Researcher: The target is FliW, a flagellar assembly protein from Brevibacillus, and the sequence may cover just one domain.

Target: MMVQEKQNVSAPAASTVRFLREIPGFAGIHFYNIYEPAEGTPFYRLIPDREEFSFLLLHTFDYFKEYDFELPKHEQDLLQLIDESKILVFSIVNWGNGLKEATVNLKAPIVVNPENGTALQIIIDTEDYQVKEPLLPAIMKSR

Starting 69-residue minibinder: MSEEELEEYLSYYASYGSEEELEMFIASVIEKNRDDREKLIRFLKIILEKVDNPEIRELIAEVLRELSQ

In silico complex, binder last:
Amino acid sequence: MMVQEKQNVSAPAASTVRFLREIPGFAGIHFYNIYEPAEGTPFYRLIPDREEFSFLLLHTFDYFKEYDFELPKHEQDLLQLIDESKILVFSIVNWGNGLKEATVNLKAPIVVNPENGTALQIIIDTEDYQVKEPLLPAIMKSR
Amino acid sequence: MSEEELEEYLSYYASYGSEEELEMFIASVIEKNRDDREKLIRFLKIILEKVDNPEIRELIAEVLRELSQ
Repeated sequence: MMVQEKQNVSAPAASTVRFLREIPGFAGIHFYNIYEPAEGTPFYRLIPDREEFSFLLLHTFDYFKEYDFELPKHEQDLLQLIDESKILVFSIVNWGNGLKEATVNLKAPIVVNPENGTALQIIIDTEDYQVKEPLLPAIMKSR
Repeated sequence: MSEEELEEYLSYYASYGSEEELEMFIASVIEKNRDDREKLIRFLKIILEKVDNPEIRELIAEVLRELSQ
């Protein structure tokens, strides 16, 4: 399944998601909540049910309109996706030492099936996208 | 966002927010106004006049320089 902007839905206000595989480095944690951006920020937060950390998320296609990747059949089957399915795509933001240094991980998107609340982080097997894409130029770019 | 709304949020974040929260607010101002360059420049100048933190002032000054090109 080639994932492009047309497969992506508008991000929800809030949702509970179950990760079908652990996010690397966060073993044993499968249940998270995605919270809509606080007033005055562009970022979603991904927060586990019982832990005190969070991920900053960006709704990827809002800023990277030409973003695309192959979603392998195995991951499609895990997420219970068909050709007509709509999905949510997020990228993790690494804030670093501030906005000027903040980066977006375009190489490892989080894919959510909003119909069943399941999620996977995948790694795109291409050289077109980088782990540390600068955030500030992306939010400054005209829509 | 109106100029009045900007000044209200800015007064709150400058007085009570962490440096990170203030920068996330600045990111929102940039993102929400990226299609109205003159308004964005006006808003960033207002923020620059009211923020004392030198690193944040340098960030805003750099963004203003990018917008002038």

Where does the binder sit?

Modeller: Its second and fourth helices lie across a largely hydrophobic surface that includes the target's Phe43, Trp95, Leu99, Ile139 and Met140, with charged residues around the rim. Every structure and outcome here is a computed view of the interface, with no laboratory measurement behind it.

Researcher: What happens with Ala27Tyr in helix 2 plus Val63Glu in helix 4?

Modeller: The pair is predicted to impair binding severely, and the mutant cannot be placed reliably. Ala27 normally rests against the target's Leu99, and Val63 against its Met140. Crowding by tyrosine or a charge on a greasy surface could each be responsible.

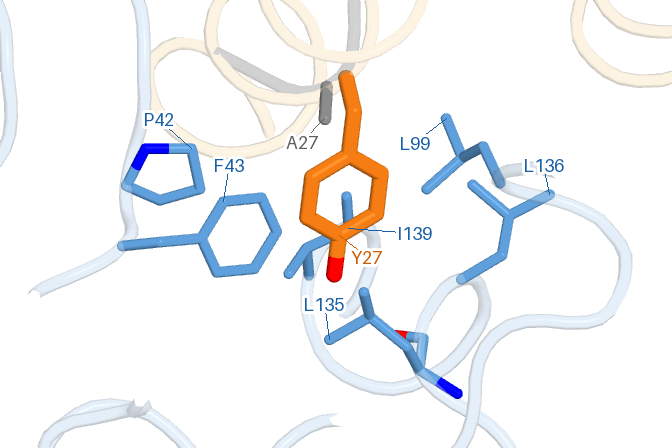
Ala27Tyr overlaid on the earlier pose near the target's Phe43 and Leu99, with the old side chain gray, the new one orange and target residues blue. Dashes in these pictures mark polar contacts in a single prediction; the discussion ignores those that don't recur across predictions.

Researcher: And Glu23Lys, in helix 2?

Modeller: It is expected to hurt, leaving the pose uncertain. Glu23 lies against the target's Trp95 and Leu99 and hydrogen-bonds to the Leu99 backbone. Lysine cannot accept a hydrogen bond, which may be the trouble.

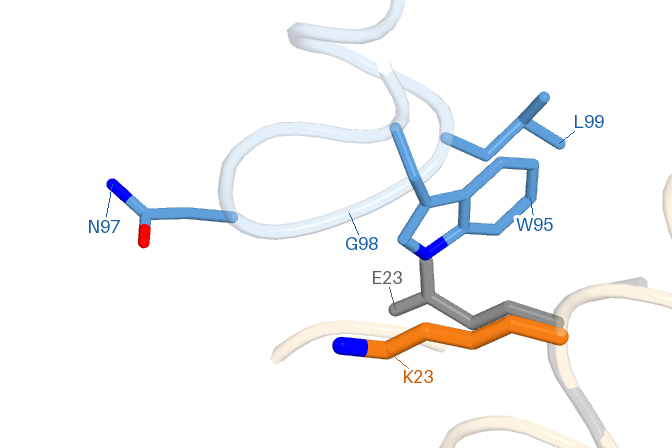
Glu23Lys overlaid on the earlier pose beside the target's Trp95 and Leu99.

Researcher: What about Ile30Asn, further along that helix?

Modeller: This mutant is predicted to bind far worse, with no dependable pose. Ile30 nestles against the target's Ile139 and Met140, and a small polar amide probably covers them poorly.

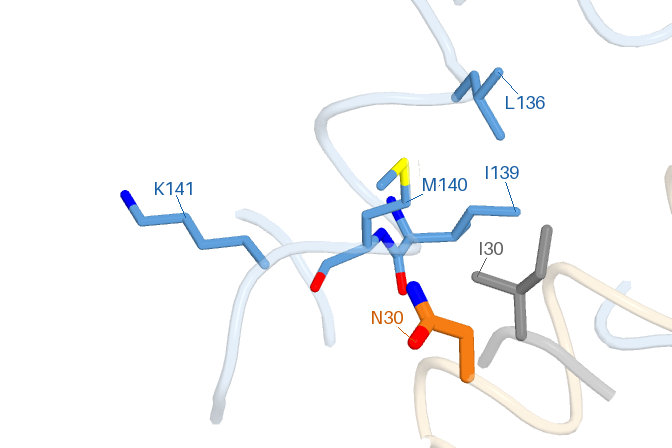
Ile30Asn overlaid on the earlier pose near the target's Ile139 and Met140.

Researcher: How do Glu20Met and Glu31Arg, both in helix 2, fare?

Modeller: Together they are predicted to improve binding, making this the current lead. Met20 keeps the contact with the target's Trp95 and plausibly suits its ring better. Arg31 still lies against the target's Tyr63 and Ile139 and adds a hydrogen bond to its Asp62 backbone. Either could account for the gain, which comes despite the binder's Tyr9 and Arg34 losing hydrogen bonds to the target's Glu39 and Ala138, respectively.

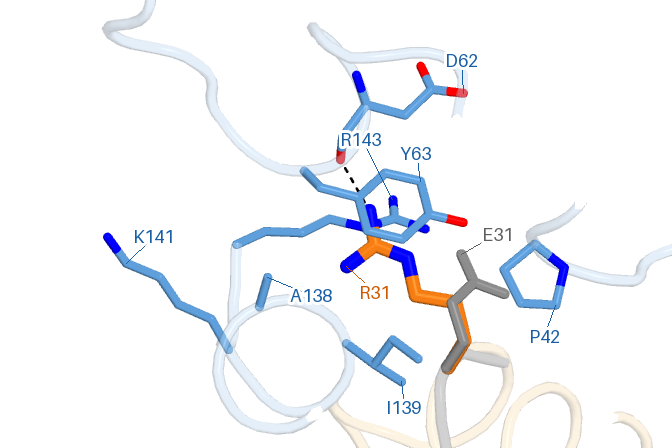
Glu31Arg with the target's Asp62, Tyr63 and Ile139.

Researcher: What does Leu59Tyr do in helix 4?

Modeller: It is expected to hurt badly, and no trustworthy pose emerges. Leu59 fits against the target's Leu99 and Lys100, where a rigid ring may be too bulky.

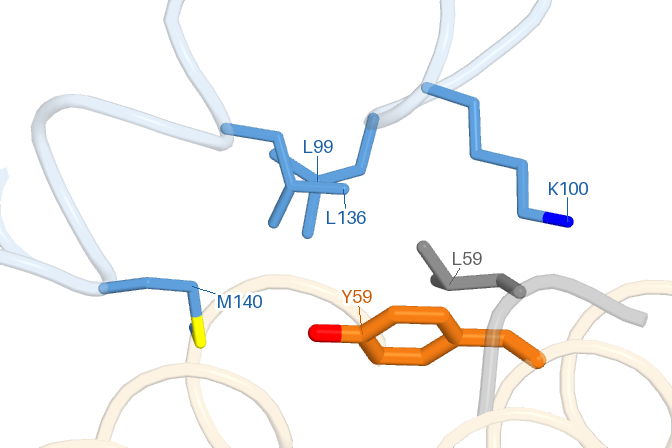
Leu59Tyr beside the target's Leu99 and Lys100.

Researcher: Suppose we combine Met20Phe, Glu23Val and Met24Ser with Arg34Tyr, in the loop after helix 2?

Modeller: That mutant is predicted to bind much worse, and its placement is unclear. The substitutions disturb the binder's cover over the target's Trp95, including Met24, which also reaches target residues Phe43 and Leu56. They also replace Arg34, which hydrogen-bonds to the target's Lys141 backbone. No single substitution can be blamed.

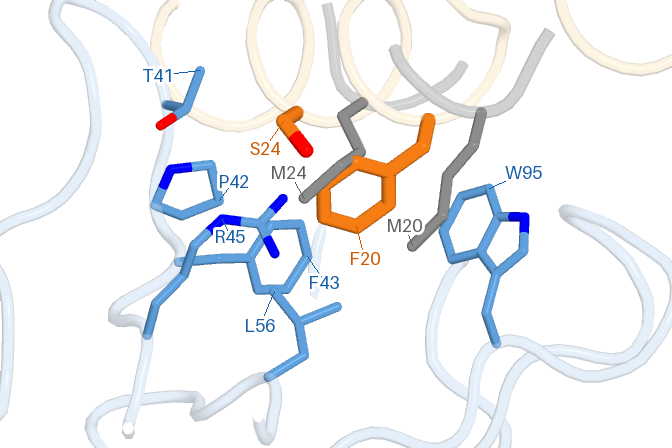
Met24Ser and Met20Phe near the target's Phe43, Leu56 and Trp95.

Researcher: And Glu23Met alone?

Modeller: It is predicted to impair binding heavily, with no reliable pose. Methionine could in principle cover the target's Trp95 and Leu99, but it lacks glutamate's oxygens. As with lysine, the hydrogen bond to the Leu99 backbone looks like the missing piece.

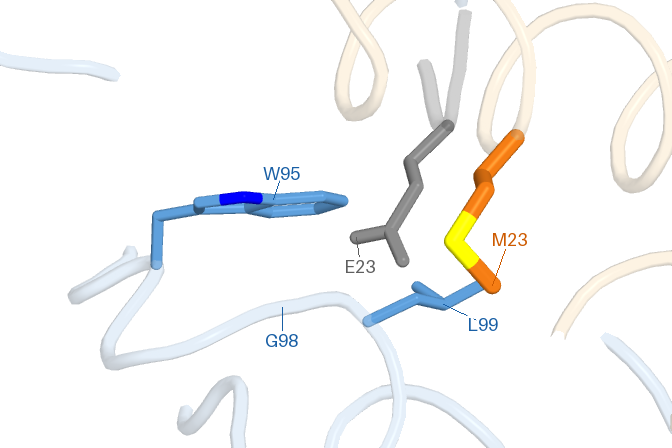
Glu23Met beside the target's Trp95 and Leu99.

Researcher: What about Lys32Glu, at the end of helix 2?

Modeller: It is expected to help greatly, and the mutant becomes the current lead. Lys32 touches the target's Gly40, whereas Glu32 has no consistent partner, and the binder's Tyr9 regains its hydrogen bond to the target's Glu39. Those contacts hardly explain so large a gain.

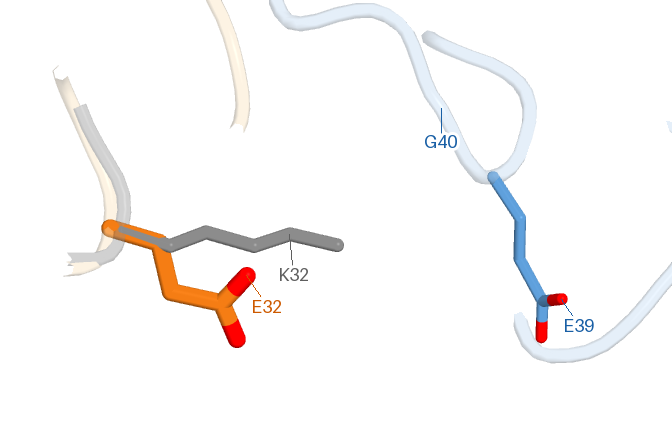
Lys32Glu near the target's Glu39 and Gly40.

Researcher: Next door, how does Arg31Tyr do?

Modeller: The mutant is predicted to bind worse. Tyrosine keeps the contacts with the target's Asp62 backbone, Tyr63 and Ile139, but drops a hydrogen bond that arginine now makes to the target's Ala138 backbone. The binder's Arg34 also leaves the target's Met140, while gaining a hydrogen bond to its Ser142. Arginine's ability to bridge backbone carbonyls probably suits this spot.

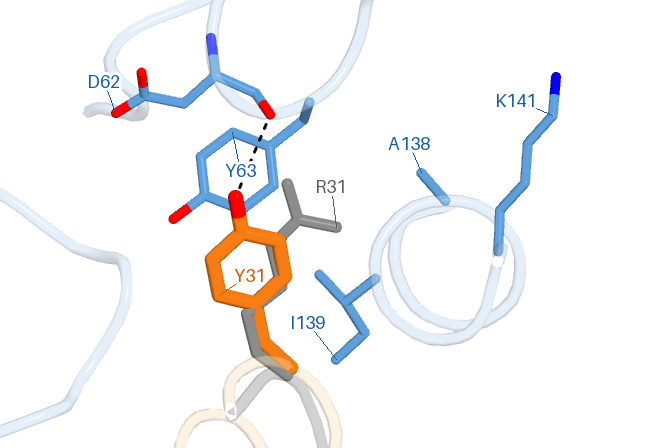
Arg31Tyr with the target's Asp62, Tyr63, Ala138 and Ile139.

Researcher: And Leu59Val?

Modeller: It is predicted to impair binding sharply. The shorter valine only grazes the target's Leu99, Lys100 and Leu136, and the binder's Asp35 no longer leans on the target's Arg143. Taken with the tyrosine result, this suggests a space closely matched to leucine.

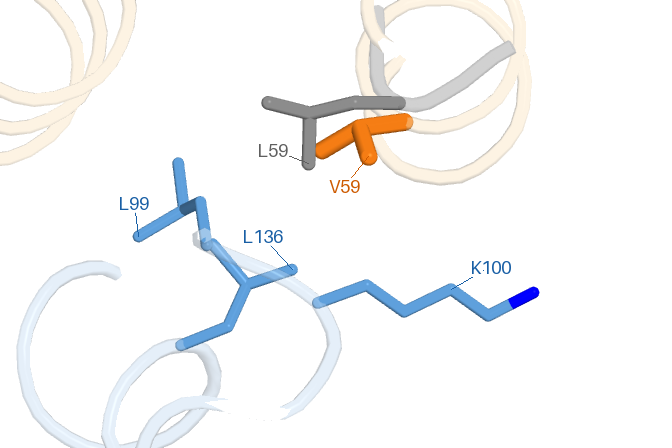
Leu59Val near the target's Leu99, Lys100 and Leu136.

Researcher: What comes of Glu23Tyr with Arg34Lys?

Modeller: They are expected to hurt a great deal, and the pose becomes unreliable. Glu23's hydrogen bond to the target's Leu99 is at stake again, as is Arg34's hold on the target's tail from Met140 to Arg143. Earlier results make position 23 a suspect, but lysine's share is unknown.

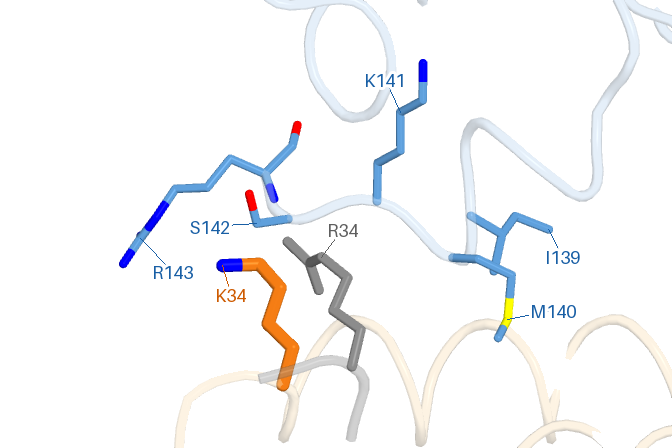
Arg34Lys beside target residues Ile139 to Arg143.

Researcher: How about Ser28Phe, midway along helix 2?

Modeller: This one is predicted to improve binding and takes over as the current lead. Serine touches only the target's Thr41, while phenylalanine spreads over its Gly40 too. Broader cover of that loop may outweigh the binder's Arg34 slipping off the target's Met140.

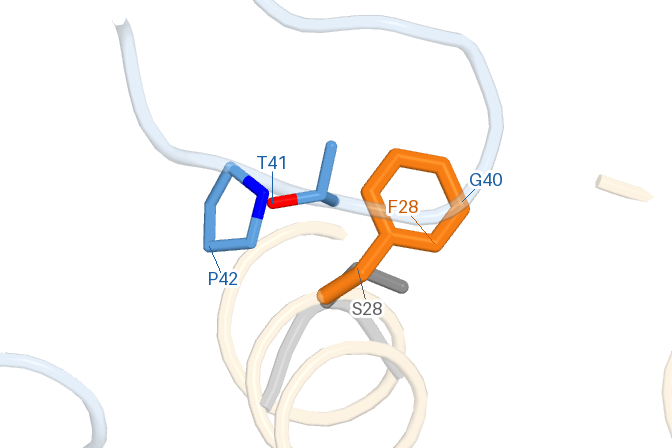
Ser28Phe against the target's Gly40, Thr41 and Pro42.

Researcher: And Asp52Ser, in a loop, with Glu58Asp in helix 4?

Modeller: Predicted binding is essentially unchanged, so the current lead stays. Position 52 has no regular contact either way, and shortening residue 58 removes only a faint brush with the target's Lys100.

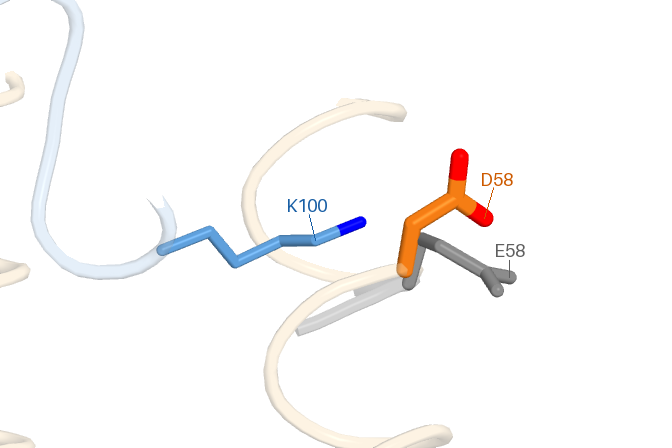
Glu58Asp near the target's Lys100.

Researcher: What of Glu7Ile in helix 1 with Glu62Ser in helix 4?

Modeller: They are expected to make little difference and are not kept. Neither residue at position 7 engages the target. Ser62 gives up glutamate's salt bridge to the target's Lys100, and the binder's Met24 loses touch with the target's Leu56. The bridge seems dispensable, perhaps because water competes for such charges.

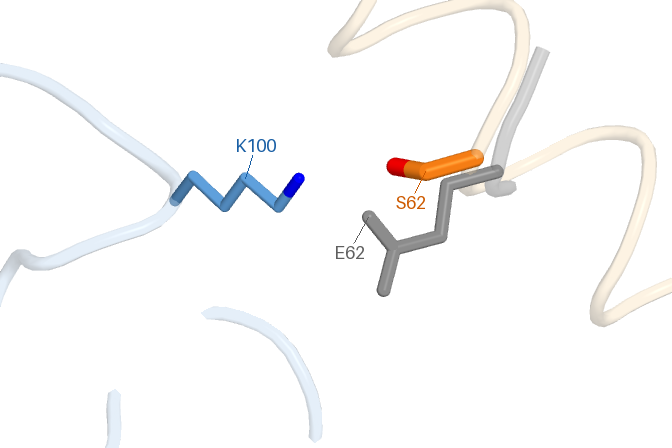
Glu62Ser near the target's Lys100.

Researcher: And Tyr13Phe in helix 1, together with Glu58Asp?

Modeller: The mutant is predicted to bind about as well, and is set aside. Phe13 skims the target's Glu39 and Gly40, where tyrosine has no steady contact. Asp58 forms a salt bridge with the target's Lys100 this time, without evident benefit.

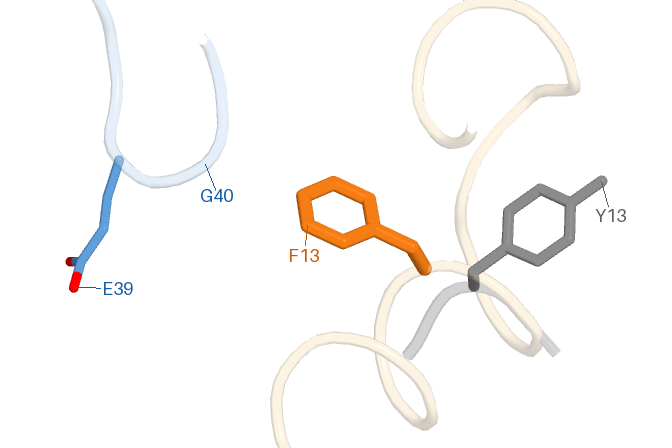
Tyr13Phe near the target's Glu39 and Gly40.

Researcher: What does Tyr9Arg do, also in helix 1?

Modeller: It is expected neither to help nor to hurt, so tyrosine stays. Tyr9 rests on the target's Glu39, while arginine only brushes that residue and Gly40. Opposite charges alone do not guarantee a salt bridge.

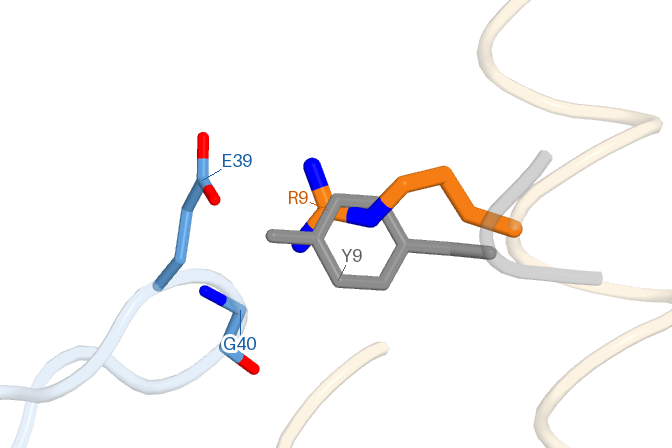
Tyr9Arg near the target's Glu39 and Gly40.

Researcher: What about Phe28Gly and Arg34Ile, with Glu55Lys and Glu62Ser in helix 4?

Modeller: The combination is predicted to bind better and becomes the current lead. Ile34 trades arginine's hydrogen bond to the target's Lys141 for close contact with target residues Met140, Lys141 and Arg143, and removes a positive charge beside Arg143. That target arginine now forms a salt bridge with the binder's Glu32, although the binder's Arg31 also comes near it. The binder's Asp35 gains a hydrogen bond to the target's Ser142.

Lys55 bonds to the target's Asn97 backbone, where glutamate had no partner. Gly28 only grazes the target's Gly40 and Pro42, and Ser62 again gives up the bridge to its Lys100. The credit belongs to the set, though a large residue at 28 is evidently optional here.

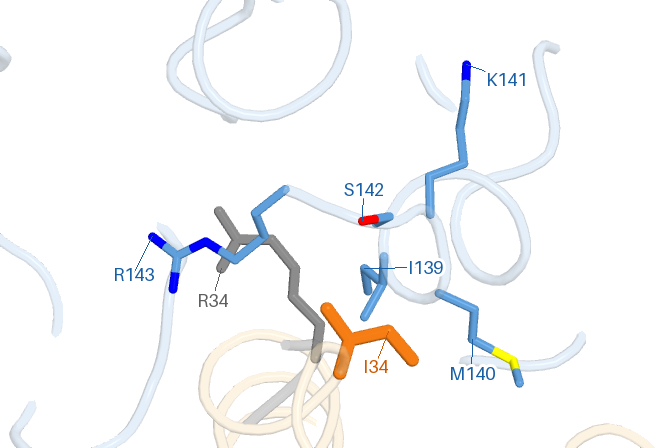
Arg34Ile beside the target's Met140, Lys141 and Arg143.

Researcher: How does Glu23Gln fare?

Modeller: It is predicted to leave binding about the same, so glutamate remains. Glutamine keeps the contact with the target's Trp95 and the hydrogen bond to its Leu99 backbone. It lies less closely on Leu99, and the binder's Ile30 parts from the target's Met140. Given the lysine and methionine results, a well-placed acceptor oxygen seems to matter more than charge.

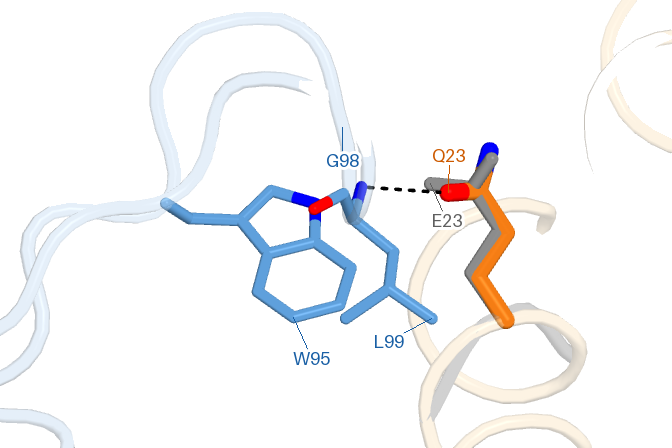
Glu23Gln beside the target's Trp95 and Leu99.

Researcher: And Glu58Ala?

Modeller: No real change is expected, and it is not adopted. Alanine loses the salt bridge Glu58 now makes with the target's Lys100, while the binder's Leu59 and Val63 ease away from the target's Lys100 and Leu136, respectively. Again, pairing with that lysine appears optional.

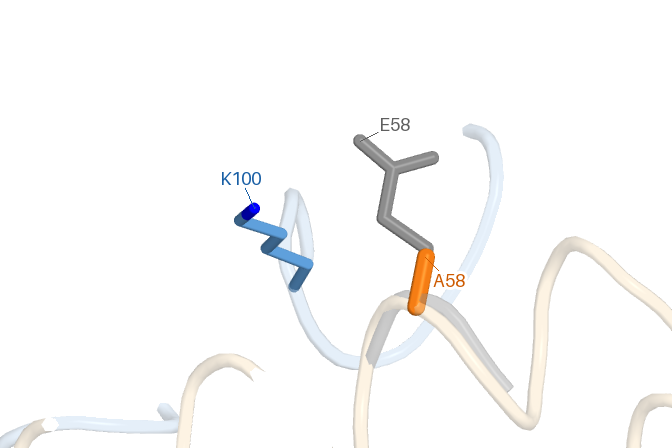
Glu58Ala near the target's Lys100.

Researcher: Which design comes out best overall?

Modeller: The current lead, carrying Glu20Met, Ser28Gly, Glu31Arg, Lys32Glu, Arg34Ile, Glu55Lys and Glu62Ser relative to the start. It is predicted to bind far better than the starting design, with a confidently modelled interface.

Final sequence: MSEEELEEYLSYYASYGSEMELEMFIAGVIRENIDDREKLIRFLKIILEKVDNPKIRELIASVLRELSQ

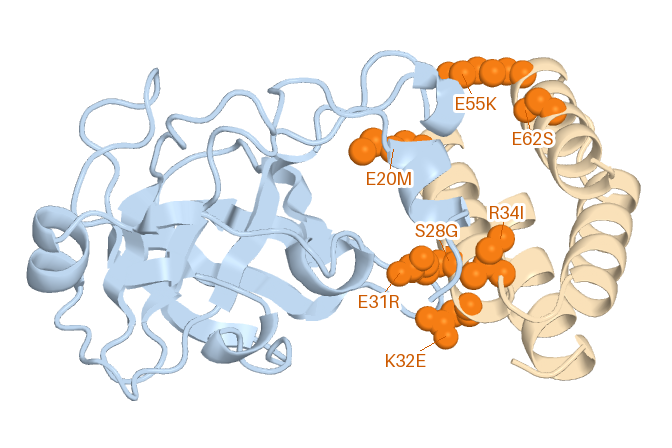
The final complex, with the target pale blue, the binder pale orange and side chains that differ from the start as orange spheres.

Researcher: So what does this target want from a binder?

Modeller: The predictions favor a closely fitted nonpolar core, with the binder's Leu59 against the target's Leu99 and its Ile30 against the target's Ile139 and Met140. The binder's Met24, Ala27 and Val63 complete that core, though they are changed only in combinations. Binder position 23 needs an acceptor, glutamate or glutamine, for the target's Leu99 backbone. Arginine is preferred at 31, where it reaches target backbone carbonyls, and glutamate over lysine at 32.

The binder's Met20, Ile34 and Lys55 belong to favorable combinations, with their separate contributions unknown. Binder positions 9, 13, 58 and 62 tolerate the substitutions tried, and salt bridges to the target's Lys100 seem to add little. The predictions argue against resizing Leu59, making position 30 polar or removing the acceptor at 23.